# Mutating a minibinder against a Mesorhizobium thioesterase family protein

The target was a thioesterase family protein from Mesorhizobium.

Target sequence: MMWPLRIENPIFLQTIYGNYPDLSSVEVISAKMDREGPTMHLSFISTILPYRPPAKWGAFNAVSFGLEFIAVESVSLRKFESHGRSSIRMWDDAGKILLTCEGAVRLSLTSRWMRIHGISGYLLSQ

Starting binder sequence: MEEDEDEFEIEYKPDSDLLGFSISREDDGKPIAIAILKNKEDAEKIKEKLKKAGYNAKVILIS

Predicted starting complex, target first:
């Protein structure tokens, strides 16, 4: 499983996917760290579609994710290509949240908490 | 076989000079990178590395 157990607000994600979607092939759109907190925001697109999407999404062929990592203790970003796929892996260790991202984007971080900032239907252009 | 691209590093740890950053993909051009640091010399080094990697880089100094 590529998601940590300690997600502050997992219910919506669990409801539409039945569990957690695989993150082995996503397109990372942005990475942003703010000194306040510190916090880290990671935005990416997945083509793994939920089986019970909200009706209000309308037409979509991908899902946009926004994750927020709170009280960040470390970040290392060594590669960020404008296009390409990445594999995201997250887990709990010693009371902390860890993330690694490999592929088109090479990122690692450690934080004390994480939450889902947003999940929405998205239309990828061809 | 050559390196595919220049490596760069944006690193944060407690007491780091780095106060924040933002990097994102643009649909139609160079991706944008913004870094916020306390030290001008380090900020210029990061700016140059990001530019070599193909980013439209901006640096903000906070004293």
């Amino acid at each position: 499983m590529m998601w940590p157990l300690r997600i502050e607000n997992p219910i919506f994600l669990q409801t539409i996917y039945g569990n957690y979607p695989d993150l082995s092939s996503v397109e990372v759109i942005s990475a942003k760290m703010d000194r306040e907190g510190p916090t880290m925001h990671l935005s990416f697109i997945s083509t793994i579609l939920p089986y019970r999407p909200p009706a209000k999404w309308g037409a979509f062929n991908a899902v946009s994710f926004g994750l927020e990592f709170i009280a960040v203790e470390s970040v290392s970003l060594r590669k960020f290509e404008s296009h390409g796929r990445s594999s995201i892996r997250m887990w709990d260790d010693a009371g902390k949240i860890l993330l690694t991202c490999e592929g088109a984007v090479r990122l690692s971080l450690t934080s004390r908490w994480m939450r889902i900032h947003g999940i929405s239907g998205y239309l990828l252009s061809q | 076989m050559e390196e595919d691209e220049d490596e760069f590093e944006i690193e944060y740890k407690p007491d780091s000079d780095l106060l924040g950053f933002s990097i994102s993909r643009e649909d139609d051009g160079k991706p944008i990178a913004i870094a916020i640091l306390k030290n001008k010399e380090d900020a210029e080094k990061i700016k140059e590395k990001l530019k070599k990697a193909g980013y439209n880089a901006k640096v903000i100094l906070i004293s």

Every structure and every effect on binding was computed, not measured, by scoring predicted interfaces.

## 1. F8Y/I10Y

Binder F8, in a loop, rested against target L77, R78 and K79. I10, in the binder's first strand, met target L77 through both packing and a backbone hydrogen bond.

The mutant was inferior by the score, and the starting sequence remained the working design. No reliable complex was predicted. Tyrosine may have been too bulky at position 10, although the added hydroxyl at position 8 could also have mattered.

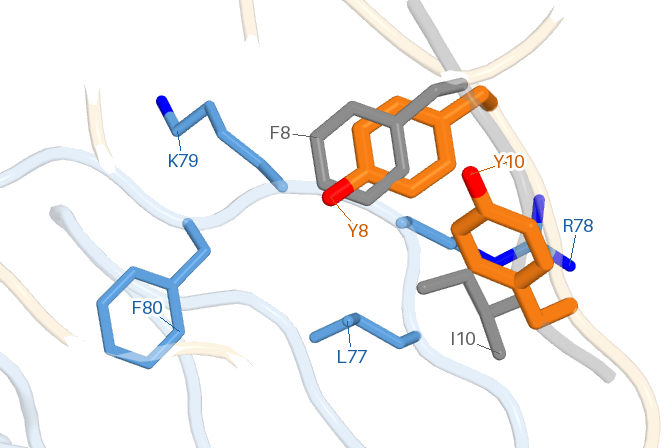
F8Y/I10Y is shown with old side chains in gray, new ones in orange, and target L77, R78, K79 and F80 in blue. In every panel, a dashed line is a polar contact in that particular model; the text counts only contacts that most of the models share.

## 2. F8Q/F21E/R25N/I62W

In the binder's second strand, F21 lay against target A31, M33, M40, V75 and L77, and R25 formed a salt bridge with target E27. Binder F8 touched target L77 through K79, while I62, in the fourth strand, grazed target R35.

By the score, this combination was far inferior and was discarded. Its placement on the target was uncertain. Putting a charged glutamate into the hydrophobic patch that F21 had covered was a likely cause.

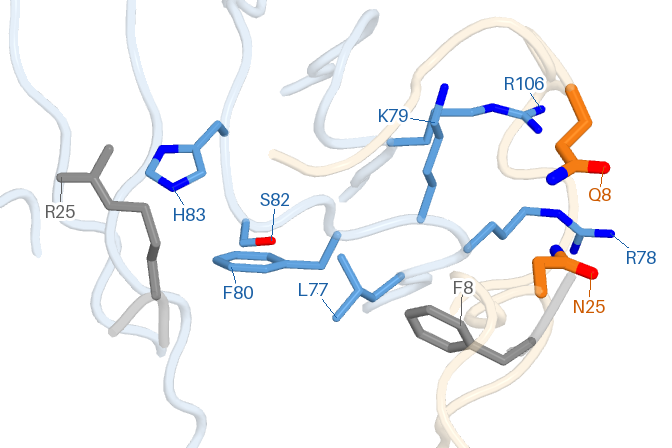
R25N and F8Q are overlaid on the earlier pose, near target L77, R78, K79 and S82.

## 3. F8Q/I10W/L19Y/F21I

Binder F8, I10 and F21 all touched target L77. L19, in the second strand, leaned on target R35 and shared a backbone hydrogen bond with it.

The mutant scored as far inferior and was not kept. The model found no dependable binding mode. Tryptophan may have crowded position 10, and isoleucine may have covered less of the patch than the ring of F21.

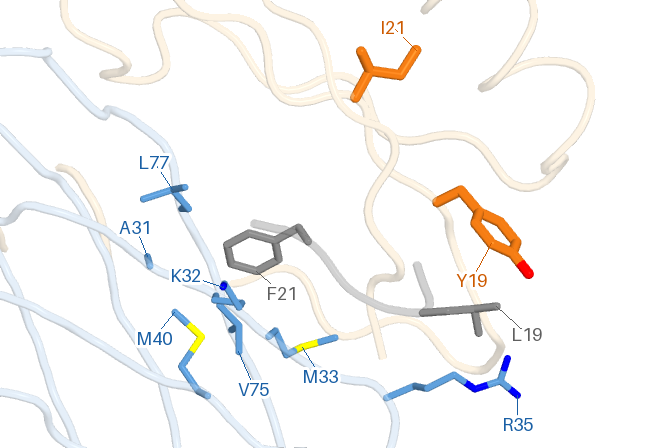
F21I and L19Y are overlaid on the earlier pose, beside target M33, R35, M40 and L77.

## 4. I23V/R25P

Both mutations lay in the binder's second strand. I23 contacted target A31, L77 and F80. R25 had its salt bridge to target E27, a backbone hydrogen bond to I29 and contact with S82.

This pair was superior by the score and became the working design. V23 kept the backbone bond to target A31 and the packing against L77 and F80. P25 rested on target I29 and S82, giving up the salt bridge and the hydrogen bond. A smaller side chain at 23 or a stiffer backbone at 25 may have improved the fit enough to offset those losses.

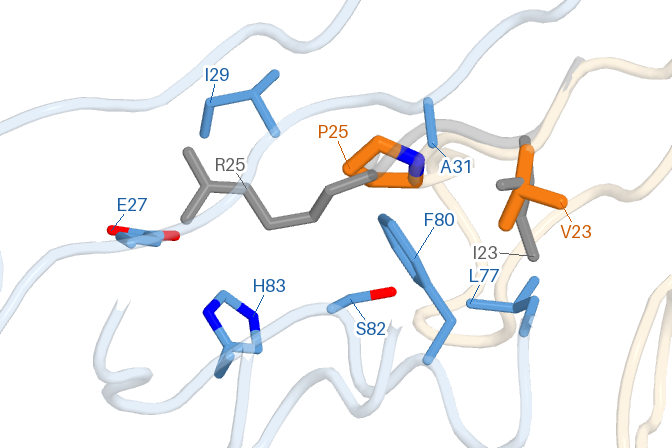
I23V/R25P is shown with target E27, I29, A31, L77, F80 and S82.

## 5. E11V/E26G

Binder E11, in the first strand, only brushed target V75 and S76. E26, in the second, had no consistent target contact.

The score rated the mutant superior, so both mutations were carried forward. V11 and G26 themselves made only marginal contacts. Elsewhere, binder E9 exchanged a backbone bond with target L77 for a hydrogen bond to S76 and a salt bridge to R78. Binder V23 gained packing against target A31, while F8 and I10 each lost some of theirs. Any benefit was probably indirect, perhaps through valine's preference for strands.

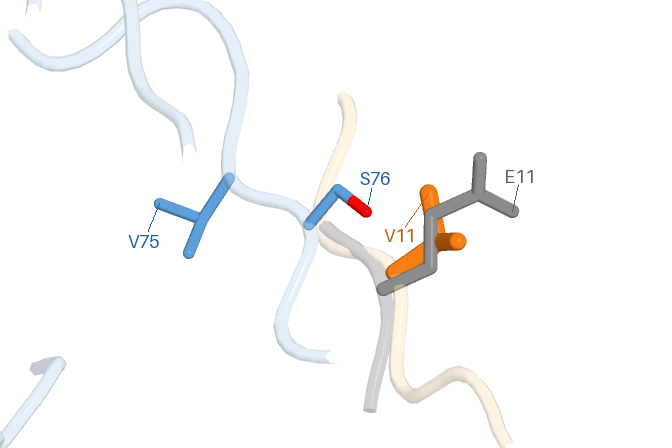
E11V is shown beside target V75 and S76.

## 6. F8L/V11A/Y12D/V23A

Binder Y12, in the first strand, lay against target M33, P38 and V75, and V23 against target A31, L77 and F80. Binder F8 touched target R78, and V11 skimmed target V75.

The result was far inferior by the score, leaving the working design unchanged. No trustworthy pose emerged. All four side chains shrank, which probably removed hydrophobic packing, and D12 brought a charge to a nonpolar site.

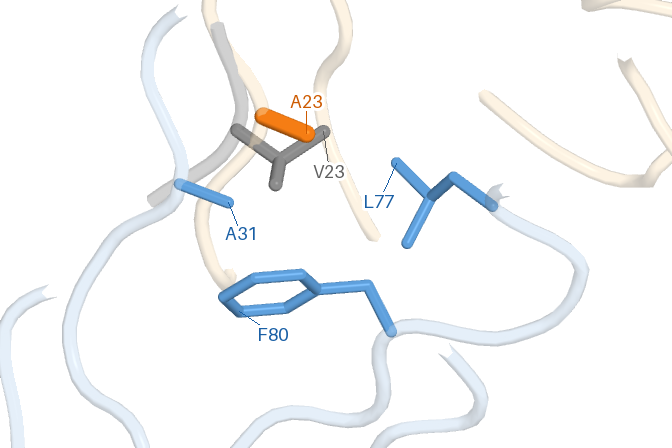
V23A is shown with target A31, L77 and F80.

## 7. K13Y/G20L

Binder K13, in a loop, lightly touched target E73. G20, in the second strand, made faint contact with target M33 and D34.

Scoring found the mutant far inferior, and it was dropped. Neither new side chain gained more than glancing contact. Meanwhile, binder Y12 lost its packing against target V75, and V23 against target A31 and L77. A leucine where glycine had needed almost no room may have pushed the strand out of position.

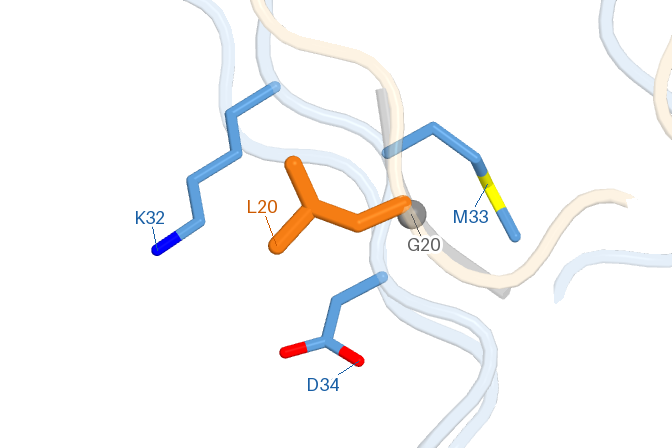
G20L is shown next to target K32, M33 and D34.

## 8. E3L/L19T

E3, in the binder's N-terminal loop, had no lasting contact with the target. Binder L19 held a backbone hydrogen bond to target R35.

This mutant was inferior by the score and was set aside. T19 preserved the backbone bond and binder Y12 gained contact with target S74, but binder L18 no longer packed against target M33. That loss may have contributed.

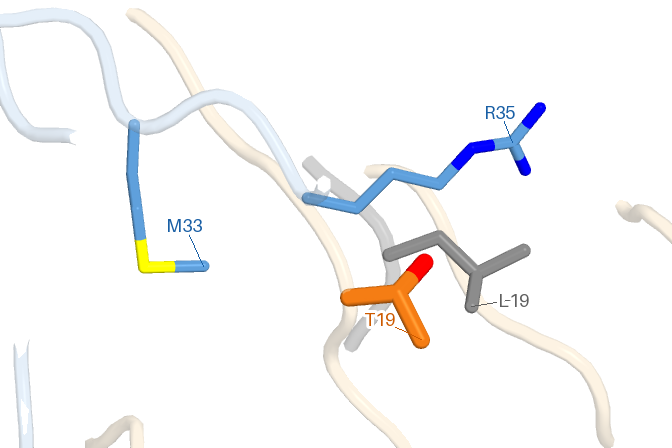
L19T is shown with target M33 and R35.

## 9. P14K/L19T

Here L19T, at the residue bonded to target R35, was paired with a mutation of binder P14, a loop residue that just reached target R35 and E73.

The pair scored as inferior and was not adopted. T19 again kept the backbone bond, and binder L18 again lost its packing against target M33. New contacts from binder I10 to target L77 and Y12 to target E73 apparently did not compensate. L19T was the common factor, but it was not tested alone.

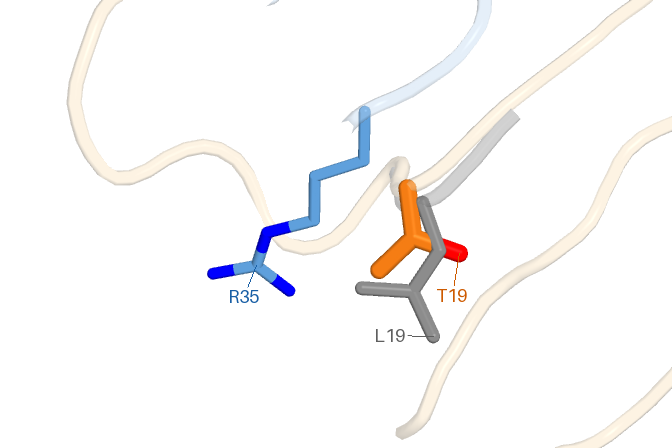
L19T is shown beside target R35.

## 10. L19R/P25L

Along the binder's second strand, L19 was bonded to the backbone of target R35, and P25 sat against target F80 and S82.

By the score the mutant was far inferior, and it was rejected. L25 added packing and a backbone bond with target I29, yet R19 placed a positive charge close to target R35, and binder V23 lost packing against target A31. Charge repulsion plausibly outweighed the added contacts.

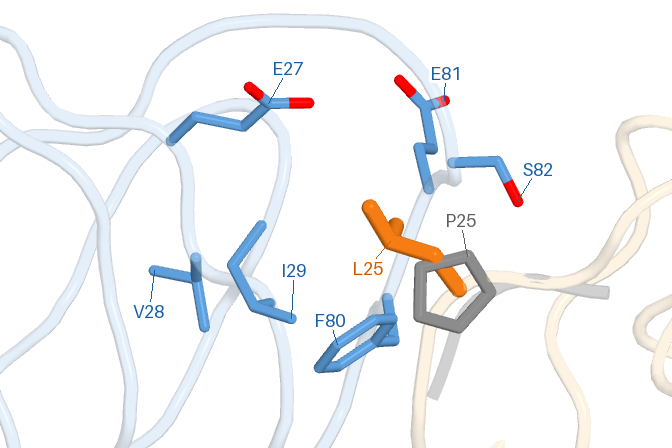
P25L is shown with target I29, F80 and S82.

## 11. E7Y/V23Y/S24V/P31M

Binder E7, in a loop, formed a salt bridge with target R78. V23 nestled among target A31, L77 and F80, while S24 grazed target I29, S30 and F80. P31, in the binder's third strand, also lay against target F80.

These mutations were far inferior by the score and went no further. The complex could not be modelled with confidence. Tyrosine was probably too large for the space valine had filled, and removing the charge of E7 may have added to the cost.

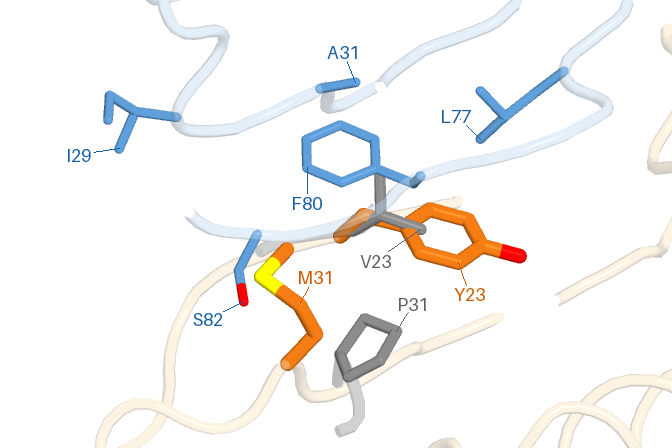
V23Y and P31M are shown near target I29, A31, L77 and F80.

## 12. E9Y/P14E/F21I/V23Q

Binder E9 made polar contacts with target S76 and R78, while P14 was peripheral. F21 and V23 both touched target L77 and made backbone bonds to target M33 and A31, respectively.

The working design stayed, as this mutant was far inferior by the score. Its pose was too uncertain to reveal contacts. Losing the ring at 21 while making 23 polar likely disrupted the hydrophobic center, and E9Y also removed a salt bridge partner.

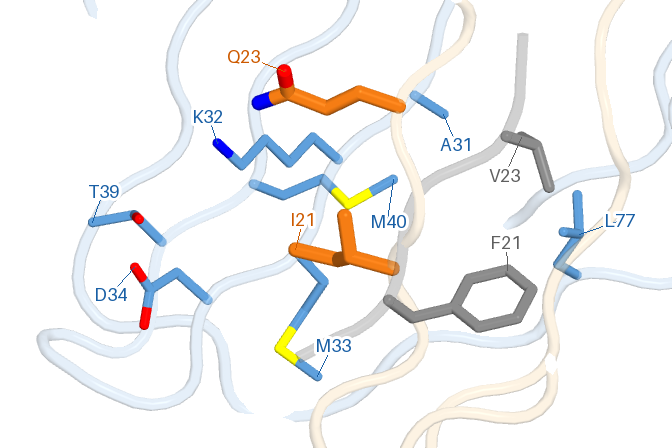
F21I and V23Q are overlaid on the earlier pose, with target A31, M33, M40 and L77.

## 13. V23I/I32E

V23I restored the starting residue at the position facing target A31, L77 and F80. Binder I32, in the third strand, made no regular target contact.

The mutant proved far inferior by the score and was discarded. I23 retained most of valine's contacts, but binder E9 lost its hydrogen bond to target S76 and P25 its packing against target F80, while I10, Y12 and F21 gained contacts. These mixed shifts did not explain so large a drop. Glutamate at 32 may have disturbed the binder's own fold.

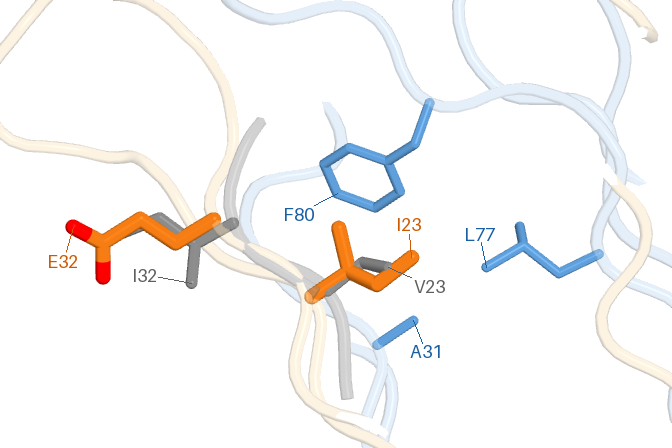
V23I/I32E is shown with target A31, L77 and F80.

## 14. I10Q/S24L

Binder I10 shared a backbone hydrogen bond with target L77. S24 lay at the fringe of target I29, S30 and F80.

Far inferior by the score, this mutant was also left behind. No convincing complex was obtained. Glutamine could in principle make the same backbone bond, so its polar side chain beside target L77 was a plausible problem, though S24L could not be excluded.

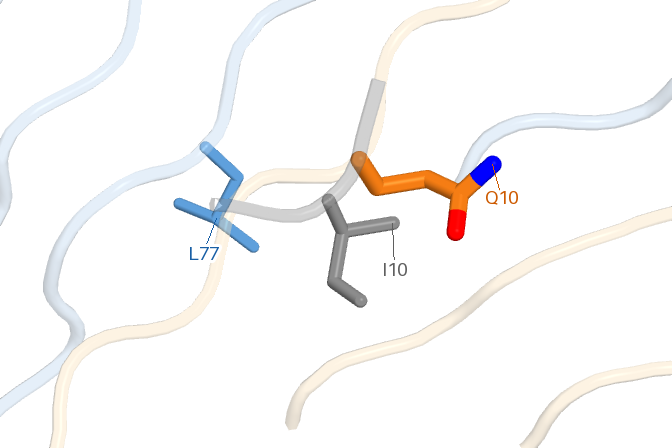
I10Q is shown next to target L77.

## 15. Y12M/P14K/P25W/G29H

Binder Y12 covered target M33, P38 and V75, and P25 met target F80 and S82. P14 brushed target R35 and E73, and G29, in the binder's third strand, brushed target S82.

The score marked the combination as far inferior, and none of it was retained. The prediction did not settle on a reliable pose. Loss of the aromatic ring at 12 and added bulk near target S82 were both possible causes.

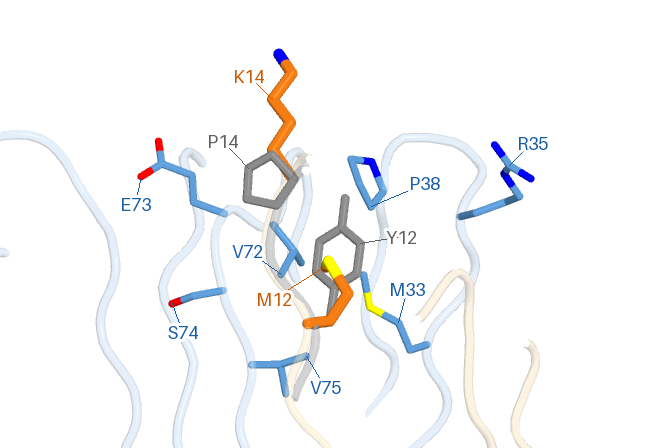
Y12M and P14K are shown with target M33, R35, P38, E73 and V75.

## 16. M1S/E3L/I10L/L19T

Binder M1 and E3 had no stable target contacts. I10 and L19 made backbone hydrogen bonds to target L77 and R35, respectively.

This mutant was superior by the score and replaced the working design. L10 kept the backbone bond and also packed against target L77, while binder Y12 gained contact with target E73, and F21 with target A31. S1 stayed free, L3 grazed target R78, and T19 lost its backbone bond. Binder L18 once more lost its packing against target M33.

Since E3L/L19T had been inferior on the same background, the gain pointed to I10L or M1S. Leucine's fit against target L77 was the likelier explanation.

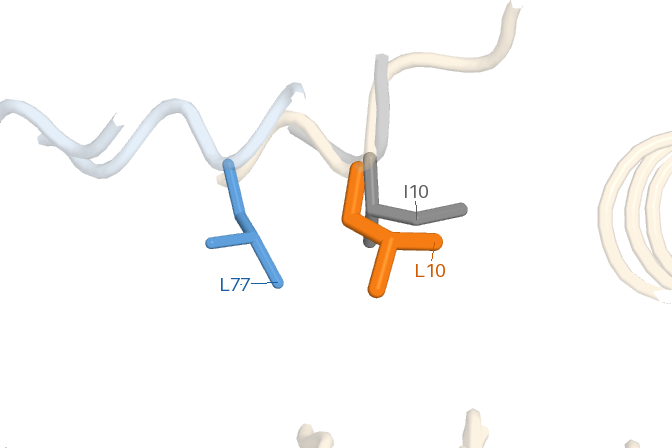
I10L is shown beside target L77.

## 17. S1M/E7F/L10I/S22A

This mutant reversed two of the preceding mutations and added two others. Binder S1 and E7 had no persistent target contacts in the working design. L10 lay against target L77, and S22, in the second strand, against target K32.

It was far inferior by the score and was not kept. I10 and A22 held the same contacts as their predecessors, and M1 and F7 found no steady partner. However, binder V23 lost packing against target A31, and binder P31 against target F80. This was consistent with a preference for leucine at 10, without isolating it.

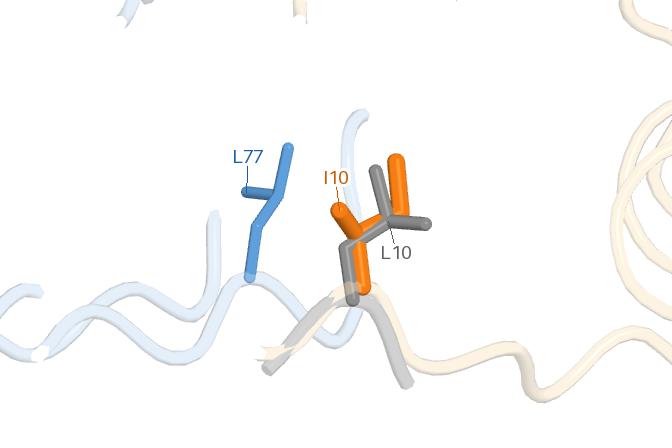
L10I is shown with target L77.

## The final design and what the predictions favored

The best design was mutant 16, far superior to the start by the score, with a confidently predicted interface. It carried M1S/E3L/I10L/E11V/L19T/I23V/R25P/E26G.

Final binder sequence: SELDEDEFELVYKPDSDLTGFSVSPGDDGKPIAIAILKNKEDAEKIKEKLKKAGYNAKVILIS

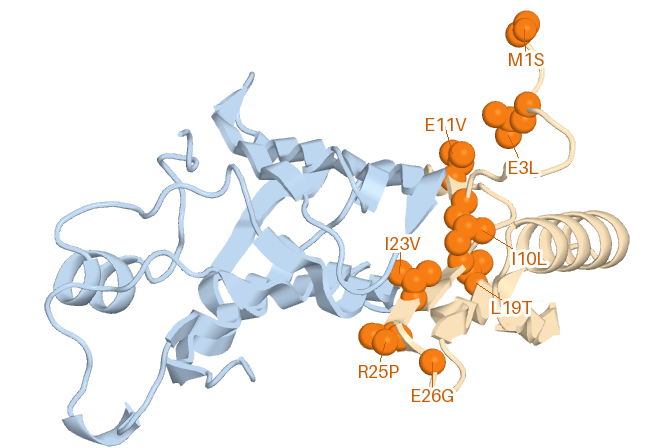
The final complex is shown with the target in pale blue, the binder in pale orange and side chains that differ from the start as orange spheres.

The predictions favored two binder strands pairing with target strands, through backbone bonds from binder positions 10 and 12 to target L77 and V75, and from 21 and 23 to target M33 and A31. The same positions supplied the hydrophobic center. Aromatic Y12 and F21 covered the target surface around M33, P38, M40 and V75, while aliphatic L10 and compact V23 met target L77. At the edges, binder F8 lay along target L77 to K79, acidic E9 engaged target S76 and R78, S22 touched target K32, and binder P31 and Y55 rested on target F80.

Because mutations always came in groups, the cautions remained inferences. The predictions disfavored mutants that lost the rings at binder positions 12 or 21, placed polar or large aromatic residues at 10 or 23, added bulk at 20, put a positive charge beside target R35, or replaced binder I32 with an acidic residue.